Substitutions in a minibinder against a Pseudomonadota HTH domain protein

A phenylalanine on one of the target's helices was the landmark of this site, with small and aliphatic side chains nearby and several arginines further out. The target was a DNA binding HTH domain-containing protein from Pseudomonadota, or possibly one domain of it, and the binder was a 65-residue minibinder.

Target sequence: MRQQDMLRTAMKQSGQTRQRLAERLGVSRRTLDKWLLPETSRDFRRMPETALRLLAAQYGVRKSTGLGKPYDWSDPAITDDALILAVLRRAEFSDLVQLCIDQGLDRVKCRVETVLGLVPAAERPILARILARMLRSIDIALTDAAGQRDPA

Starting binder sequence: MTYKQREILELMLKNKAKWVPSVSLERQEQMLQRFRDVVDESPDASEVNRYVMESFDYLNALAAQ

The predicted pose of the binder on its target:
Amino acid sequence: MRQQDMLRTAMKQSGQTRQRLAERLGVSRRTLDKWLLPETSRDFRRMPETALRLLAAQYGVRKSTGLGKPYDWSDPAITDDALILAVLRRAEFSDLVQLCIDQGLDRVKCRVETVLGLVPAAERPILARILARMLRSIDIALTDAAGQRDPA
Amino acid sequence: MTYKQREILELMLKNKAKWVPSVSLERQEQMLQRFRDVVDESPDASEVNRYVMESFDYLNALAAQ
């Protein structure tokens, strides 16, 4: 789940306005508005770890919310890159699909070599083949879905 | 599970099954209908993911023959 989606989920669950959420997280409304901006915005800011922990503690909303496994069970302030590595290590189709929707396919692909370096050498060829097949299938499906309406 | 996630998973399964010559059109539709049933019956992504992985393993085994 992207940070913008996490913040929107917290507001939807609680019925709270942006102002009320900002107060609960201990930040200004302006700071919260920057957290809600698209990552492509020059004014976009990443949430600090304290804010991520507060979302988890007070709203039950984590980066793994909506995934099939609690990849961030021990640390709700997991980085996006660490979450990508955790999901790649498990190689679950539905979670990998959602990860690619949230983070972009290229960003996920860039972490494949890193995760292969973290597993025992005996597991590397099997995991590499599985991830290559899954990411190719995801790429084709994302391209098909986008090309029908809005070619990039 | 999000609507977009369901759409992409269904397309992945359709695309995979379409290119396995030994899978009839009837069998393809049965697999897609079963996917939709599993999605509707499952409260989370865990069982959907298992069905998709098992379906890909099955299709990969057929394609290797």

The starting design met the target mainly through its first and third helices. The landmark, target Phe93, lay against binder Leu9, Met12, Val52, Met53 and Phe56. Every structure and outcome here was a computed prediction, and none was measured at the bench. Each variant was built on and compared with the template, meaning the best design up to that point.

1. With glutamate in place of Met12, predicted affinity fell. The methionine had reached from the first helix to target Phe93, Val97, Ser137 and Ile138, whereas the variant could not be placed reliably on the target. A carboxylate gives up favorable contacts with water when buried, and this largely nonpolar patch probably offered little in return. The starting design remained the template.

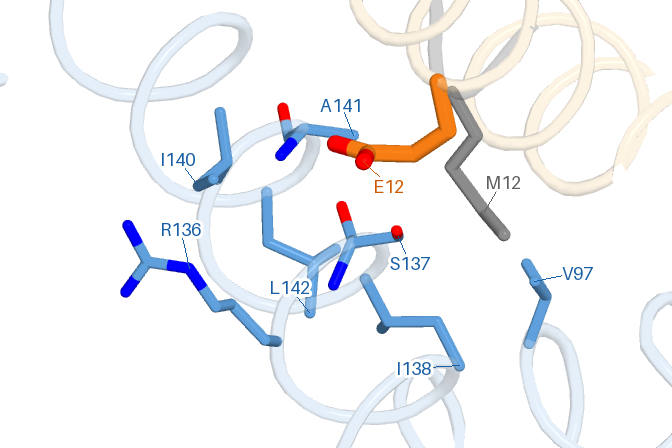
Glutamate (orange) in place of binder Met12 (gray), overlaid on the template's pose, with target residues in blue, including Val97, Ser137 and Ile138. Dashes in these pictures mark polar contacts in a single prediction; some don't hold up in repeat predictions, and the text doesn't count them.

2. Glutamine in place of Asn15, phenylalanine in place of Val52 and tyrosine in place of Phe56 were together expected to hurt. Asn15 had formed a hydrogen bond to target Asp144, while Val52 and Phe56 had rested on target Phe93. No dependable binding mode emerged, and the variant was dropped. Each substitution added bulk, so crowding was plausible, but the loss could not be assigned to any one of them.

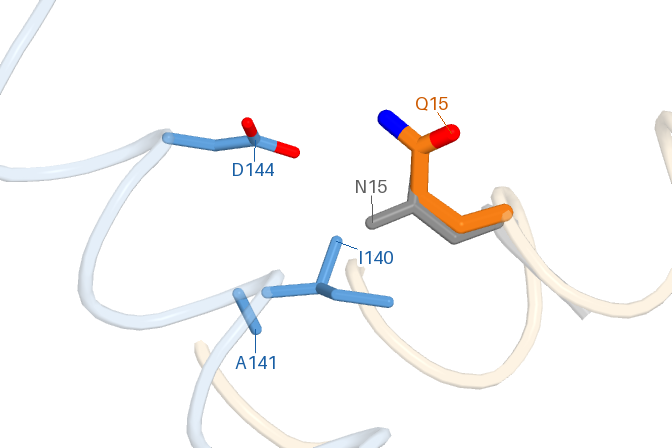
Glutamine in place of Asn15, overlaid on the template's pose near target Ile140, Ala141 and Asp144.

3. Glutamate in place of Trp19 raised predicted affinity sharply. The tryptophan, on the first helix, had made no lasting contact with the target, and the glutamate only grazed target Arg136. A negative charge near that arginine may have been favorable, as may the removal of a large, unengaged ring, though so slight a contact did not explain the size of the gain. This variant became the template.

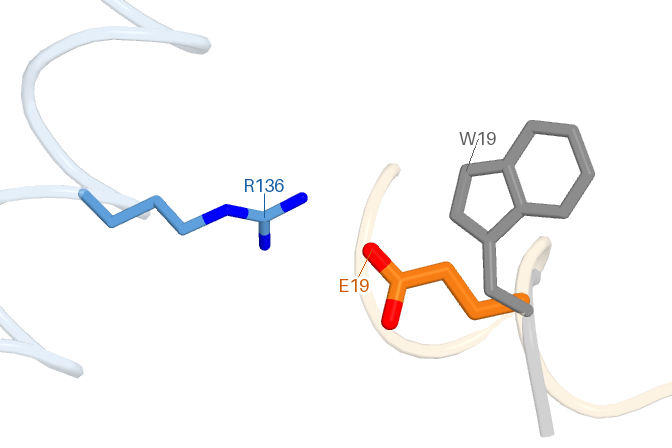
Glutamate in place of Trp19, shown with target Arg136.

4. A variant with phenylalanine in place of Gln5, leucine in place of Ile8 and isoleucine in place of Leu11 was expected to be a much weaker binder. Gln5 had hydrogen-bonded to the backbone of target Ser94, Ile8 had fitted against target Val97, Ala141 and Leu142, and Leu11 had covered target Ala141 and Ala145. With this face of the first helix reshaped, the binder's position became uncertain. Either the lost amide or the altered packing could have been responsible, and none of the substitutions was kept.

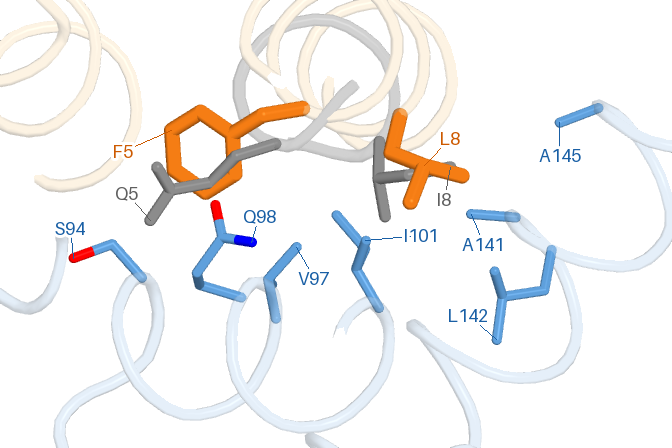
Leucine in place of Ile8 and phenylalanine in place of Gln5, with target Ser94, Val97, Gln98, Ala141 and Leu142.

5. Phenylalanine in place of Ile8 was expected to hurt badly. The isoleucine had sat where target Val97 on one helix met Ala141 and Leu142 on another, and the variant found no well-defined seat. Since both side chains are hydrophobic, the likely problem was shape, with a broad, rigid ring in a space suited to a compact aliphatic group. Ile8 stayed.

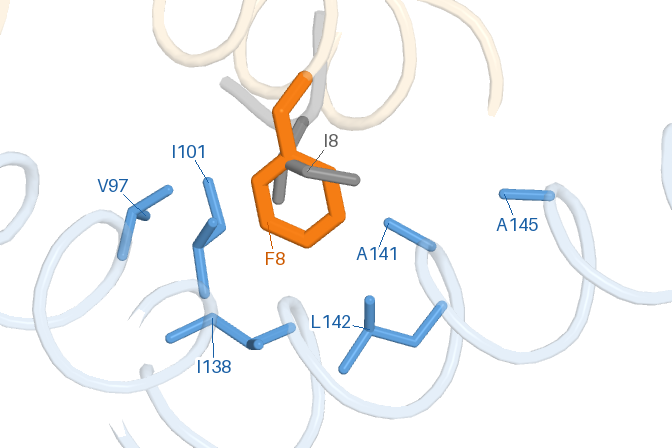
Phenylalanine in place of Ile8, with target Val97, Ile101, Ala141 and Leu142.

6. With glutamate in place of Gln5, predicted affinity fell steeply. The glutamate still lay against target Ser94, Val97 and Gln98, but the glutamine's hydrogen bond to the Ser94 backbone was gone. The two side chains are nearly the same size, yet only the amide normally donates hydrogen bonds. This suggested that the position favored a donor, tolerated negative charge poorly, or both. The template was unchanged.

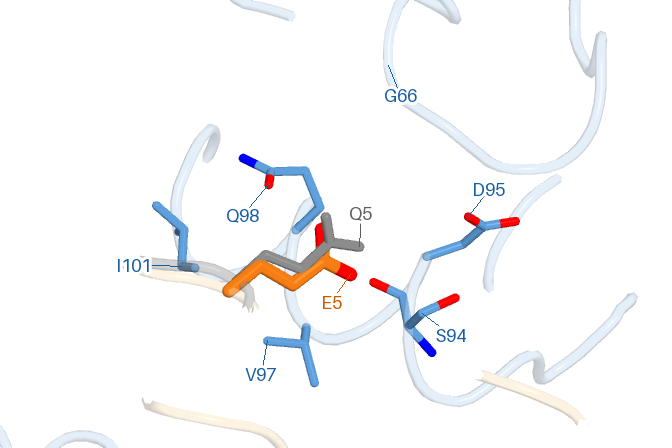
Glutamate in place of Gln5, with target Ser94, Asp95, Val97 and Gln98.

7. Proline in place of Leu11 was expected to make a far weaker binder. The leucine had lain across target Ala141 and Ala145, whose small side chains leave room for a larger partner, and the variant gave no trustworthy complex. Proline lacks the backbone NH needed for helical hydrogen bonding, so it probably distorted the first helix as well as removing that packing. Leu11 was retained.

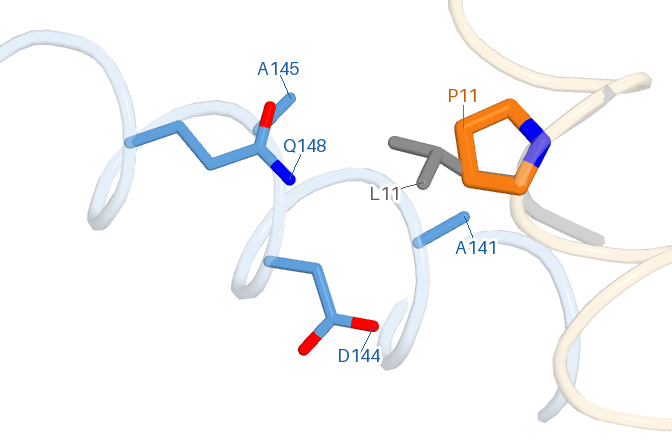
Proline in place of Leu11, overlaid on the template's pose near target Ala141, Asp144, Ala145 and Gln148.

8. Phenylalanine in place of Leu9 brought a large fall in predicted affinity. The ring touched the same target residues as the leucine, namely Phe93, Ser94 and Val97, while binder Asn49 shifted its packing from target Glu92 to Ser94. These modest differences did not account for the loss, although the larger side chain may have strained a close fit. The variant was set aside.

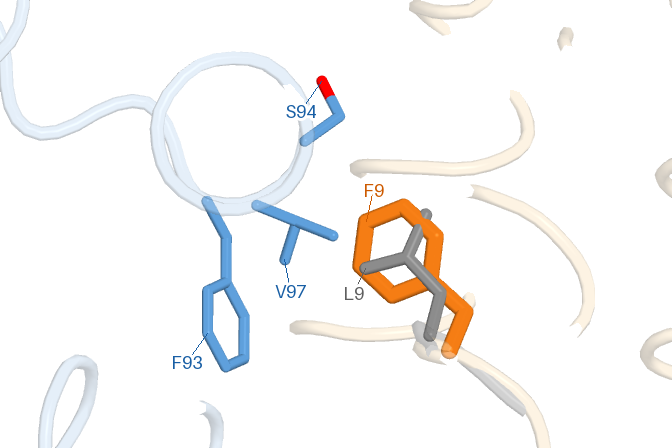
Phenylalanine in place of Leu9, with target Phe93, Ser94 and Val97.

9. Methionine in place of Val52 was expected to help greatly. Both residues met target Phe93 from the third helix, and binder Asn49 lost its hydrogen bond to the target Ser94 backbone, so the contacts alone gave no reason for the gain. The longer, flexible methionine may have fitted the ring more closely, and it also suits a helix better than the branched valine does. Met52 joined Glu19 in the new template.

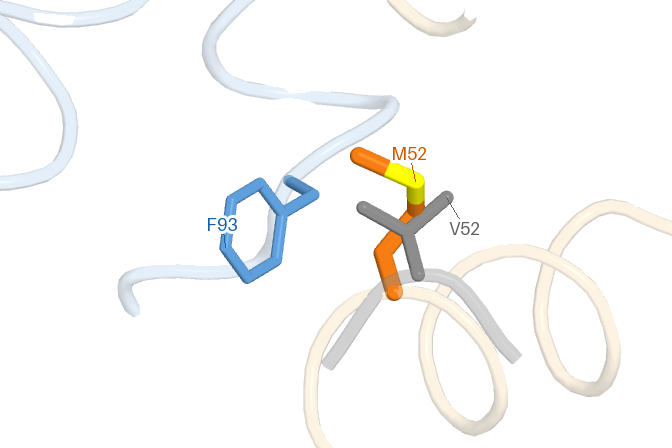
Methionine in place of Val52, shown with target Phe93.

10. Arginine in place of Lys4 left predicted affinity about where it was. Either side chain leaned on target Ile101 and held a positive charge close to target Arg149. The substitution apparently preserved both the packing and any repulsion, and the template was left as it stood.

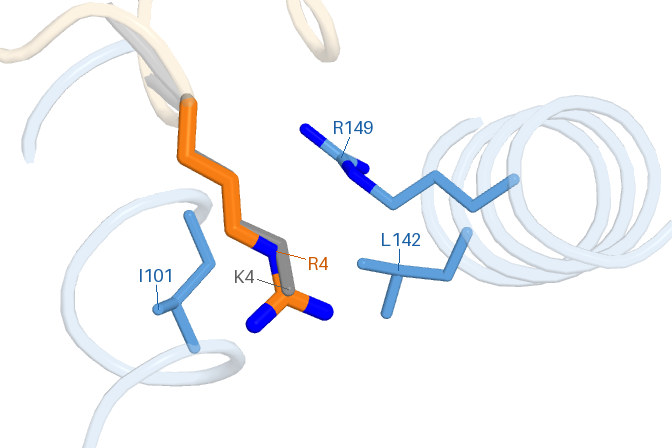
Arginine in place of Lys4, with target Ile101, Leu142 and Arg149.

11. The variant with leucine in place of Asn49 was expected to be a much weaker binder. In the template, the asparagine had rested against target Glu92 and hydrogen-bonded to the backbone of target Phe93, where a loop gave way to a helix. The variant's placement was unresolved. Leucine is similar in size but its side chain cannot form that bond, which pointed to Asn49 as a polar anchor for the third helix. The asparagine was kept.

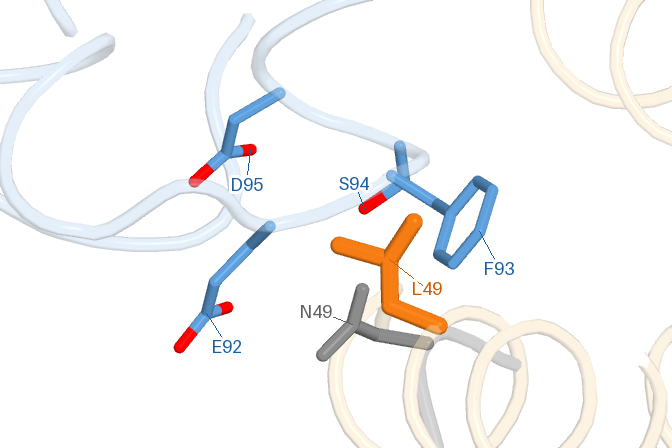
Leucine in place of Asn49, overlaid on the template's pose near target Glu92, Phe93 and Ser94.

12. With alanine in place of Lys4, aspartate in place of Glu7 and glutamate in place of Leu9, predicted affinity fell heavily. Lys4 had contacted target Ile101, Glu7 had only brushed target Ala145 and Gln148, and Leu9 had nestled against target Phe93, Ser94 and Val97. The variant had no settled orientation and was discarded. A charge in the leucine's nonpolar surroundings was the likeliest cause, but that substitution was not tested alone.

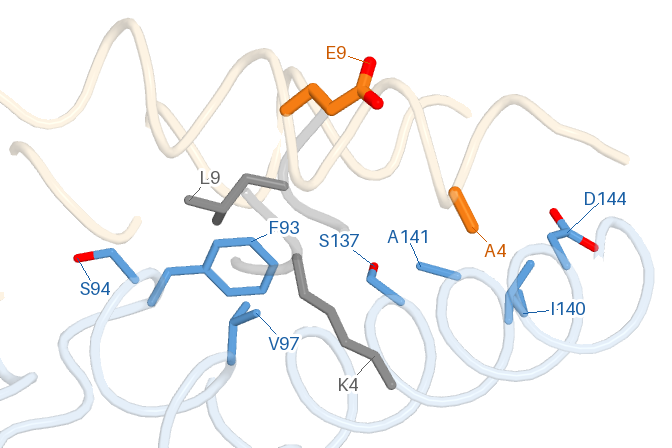
Glutamate in place of Leu9 and alanine in place of Lys4, with target residues including Phe93, Ser94 and Val97.

13. Tyrosine in place of Phe56 was expected neither to help nor to hurt appreciably. The ring stayed on target Phe93, and its packing against target Ser137 gave way to a hydrogen bond. Binder Asn49 also gained hydrogen bonding to target Ser94 while losing its packing on Glu92. New hydrogen bonds often just replace bonds to water, which may explain the even result. Phe56 stayed, and the tyrosine now seemed an unlikely sole cause of the loss in variant 2.

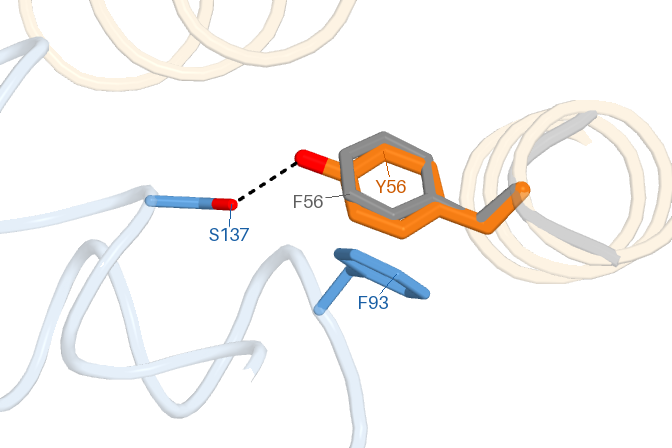
Tyrosine in place of Phe56, with target Phe93 and Ser137.

14. Tryptophan in place of Ile8, glycine in place of Met12 and valine in place of Phe56 were jointly expected to hurt severely. The original residues had covered much of the target's nonpolar surface, from Phe93 and Val97 to Ile138 and Leu142, and no convincing interface formed without them. Tryptophan may have been too large, glycine may have left a cavity and loosened the helix, and valine may have been too short. These effects could not be separated, and the template stood.

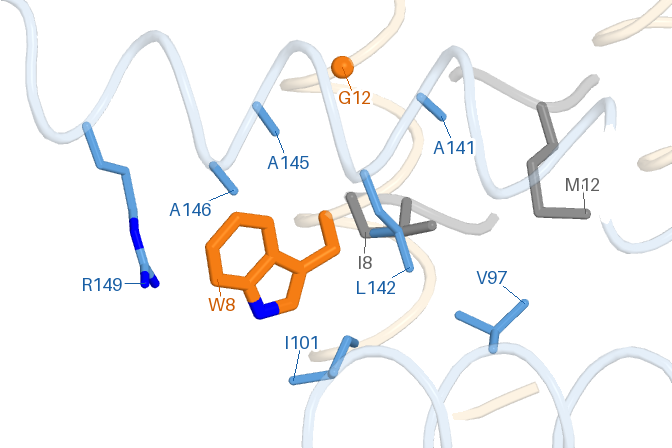
Tryptophan in place of Ile8 and glycine in place of Met12, with target Val97, Ile101, Ala141 and Leu142.

15. Arginine in place of Ile8 lowered predicted affinity by a wide margin. The isoleucine's fit against target Val97, Ala141 and Leu142 gave way to an ill-defined complex. A long, charged side chain presumably found neither room nor a polar partner there. Read alongside the phenylalanine variant, this argued that position 8 needed to be both compact and hydrophobic, and the isoleucine remained.

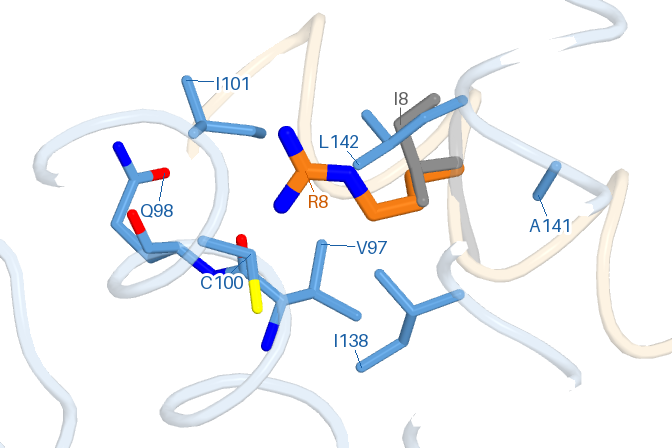
Arginine in place of Ile8, overlaid on the template's pose among target Val97, Ile101, Ala141 and Leu142.

16. With serine in place of Glu19, predicted affinity was essentially unchanged. In this template the glutamate formed a salt bridge with target Arg136, whereas the serine had no persistent contact. The bridge therefore seemed to contribute little, and the gain in variant 3 may have owed more to removing tryptophan than to adding a charge. Glu19 was carried forward.

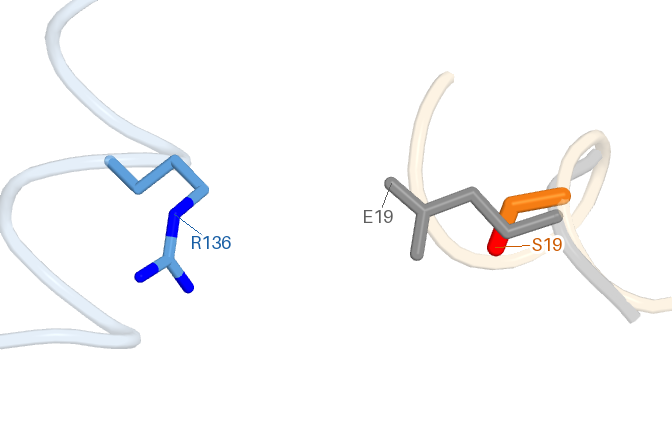
Serine in place of Glu19, shown with target Arg136.

17. A variant with arginine in place of Lys4, lysine in place of Gln5 and aspartate in place of Asn60 was expected to be a stronger binder. Arg4 kept its predecessor's contacts. Lys5 hydrogen-bonded to target Ser94 and the backbone of Gly66 while lying along Ser94, Val97 and Gln98, although binder Thr2 lost its bond to Gln98. Asn60 had scarcely reached target Arg133, but Asp60 formed a salt bridge with it, as did binder Asp57, and binder Phe56 now touched the same arginine. Because Arg4 alone had been neutral, the gain probably came from Lys5, Asp60 or both. All three substitutions entered the template.

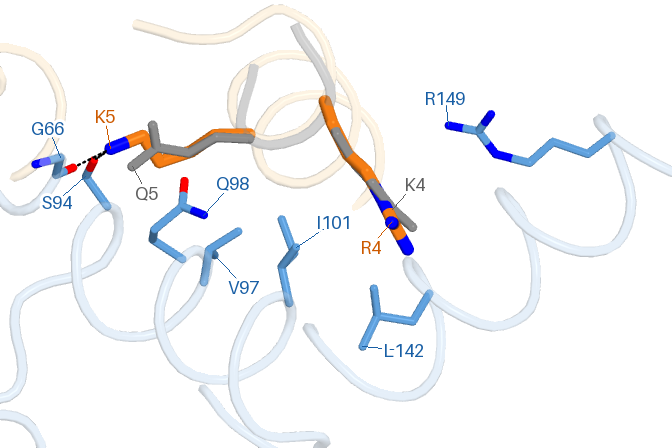
Lysine in place of Gln5 and arginine in place of Lys4, with target Gly66, Ser94, Gln98, Ile101 and Arg149.

18. Valine in place of Met53 made no clear difference to predicted affinity. The smaller residue maintained the contact with target Phe93. Position 53 thus appeared less demanding than position 52, where the choice between the same two amino acids had mattered greatly. Met53 was kept.

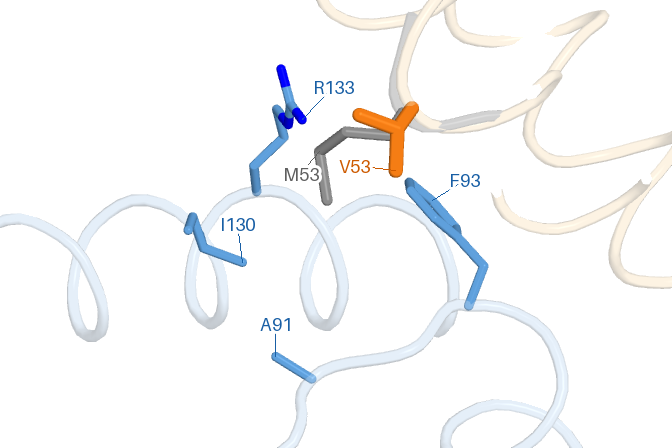
Valine in place of Met53, with target Ala91, Phe93, Ile130 and Arg133.

The best design overall was variant 17, which differed from the start at Arg4, Lys5, Glu19, Met52 and Asp60. Its interface was modelled with confidence, and it was expected to be a far stronger binder than the starting design.

Final binder sequence: MTYRKREILELMLKNKAKEVPSVSLERQEQMLQRFRDVVDESPDASEVNRYMMESFDYLDALAAQ

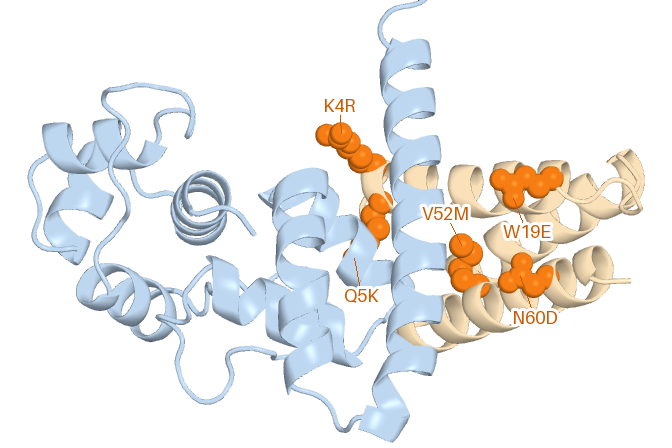
The whole final complex, with the target in pale blue, the binder in pale orange and the side chains that differ from the start as orange spheres.

Against this target, the predictions favored a closely fitted hydrophobic core. On the binder's first helix, Ile8, Leu9, Leu11 and Met12 supplied nonaromatic side chains to the surface running from target Phe93 and Val97 to Ala141, Leu142 and Ala145. On the third helix, methionine suited position 52 far better than valine, while position 53 accepted either and position 56 accepted phenylalanine or tyrosine.

Around that core, the predictions favored a hydrogen bond donor at position 5, asparagine at 49 for the target backbone near Phe93, and glutamate or serine over tryptophan at 19. The best design also paired binder Asn15 with target Asp144, Glu7 with target Arg149, and Asp57 and Asp60 with target Arg133, though none of these pairings was tested in isolation. The substitutions to avoid, on these predictions, were phenylalanine at 8 or 9, charged residues in the core, glutamate at 5, proline at 11 and leucine at 49.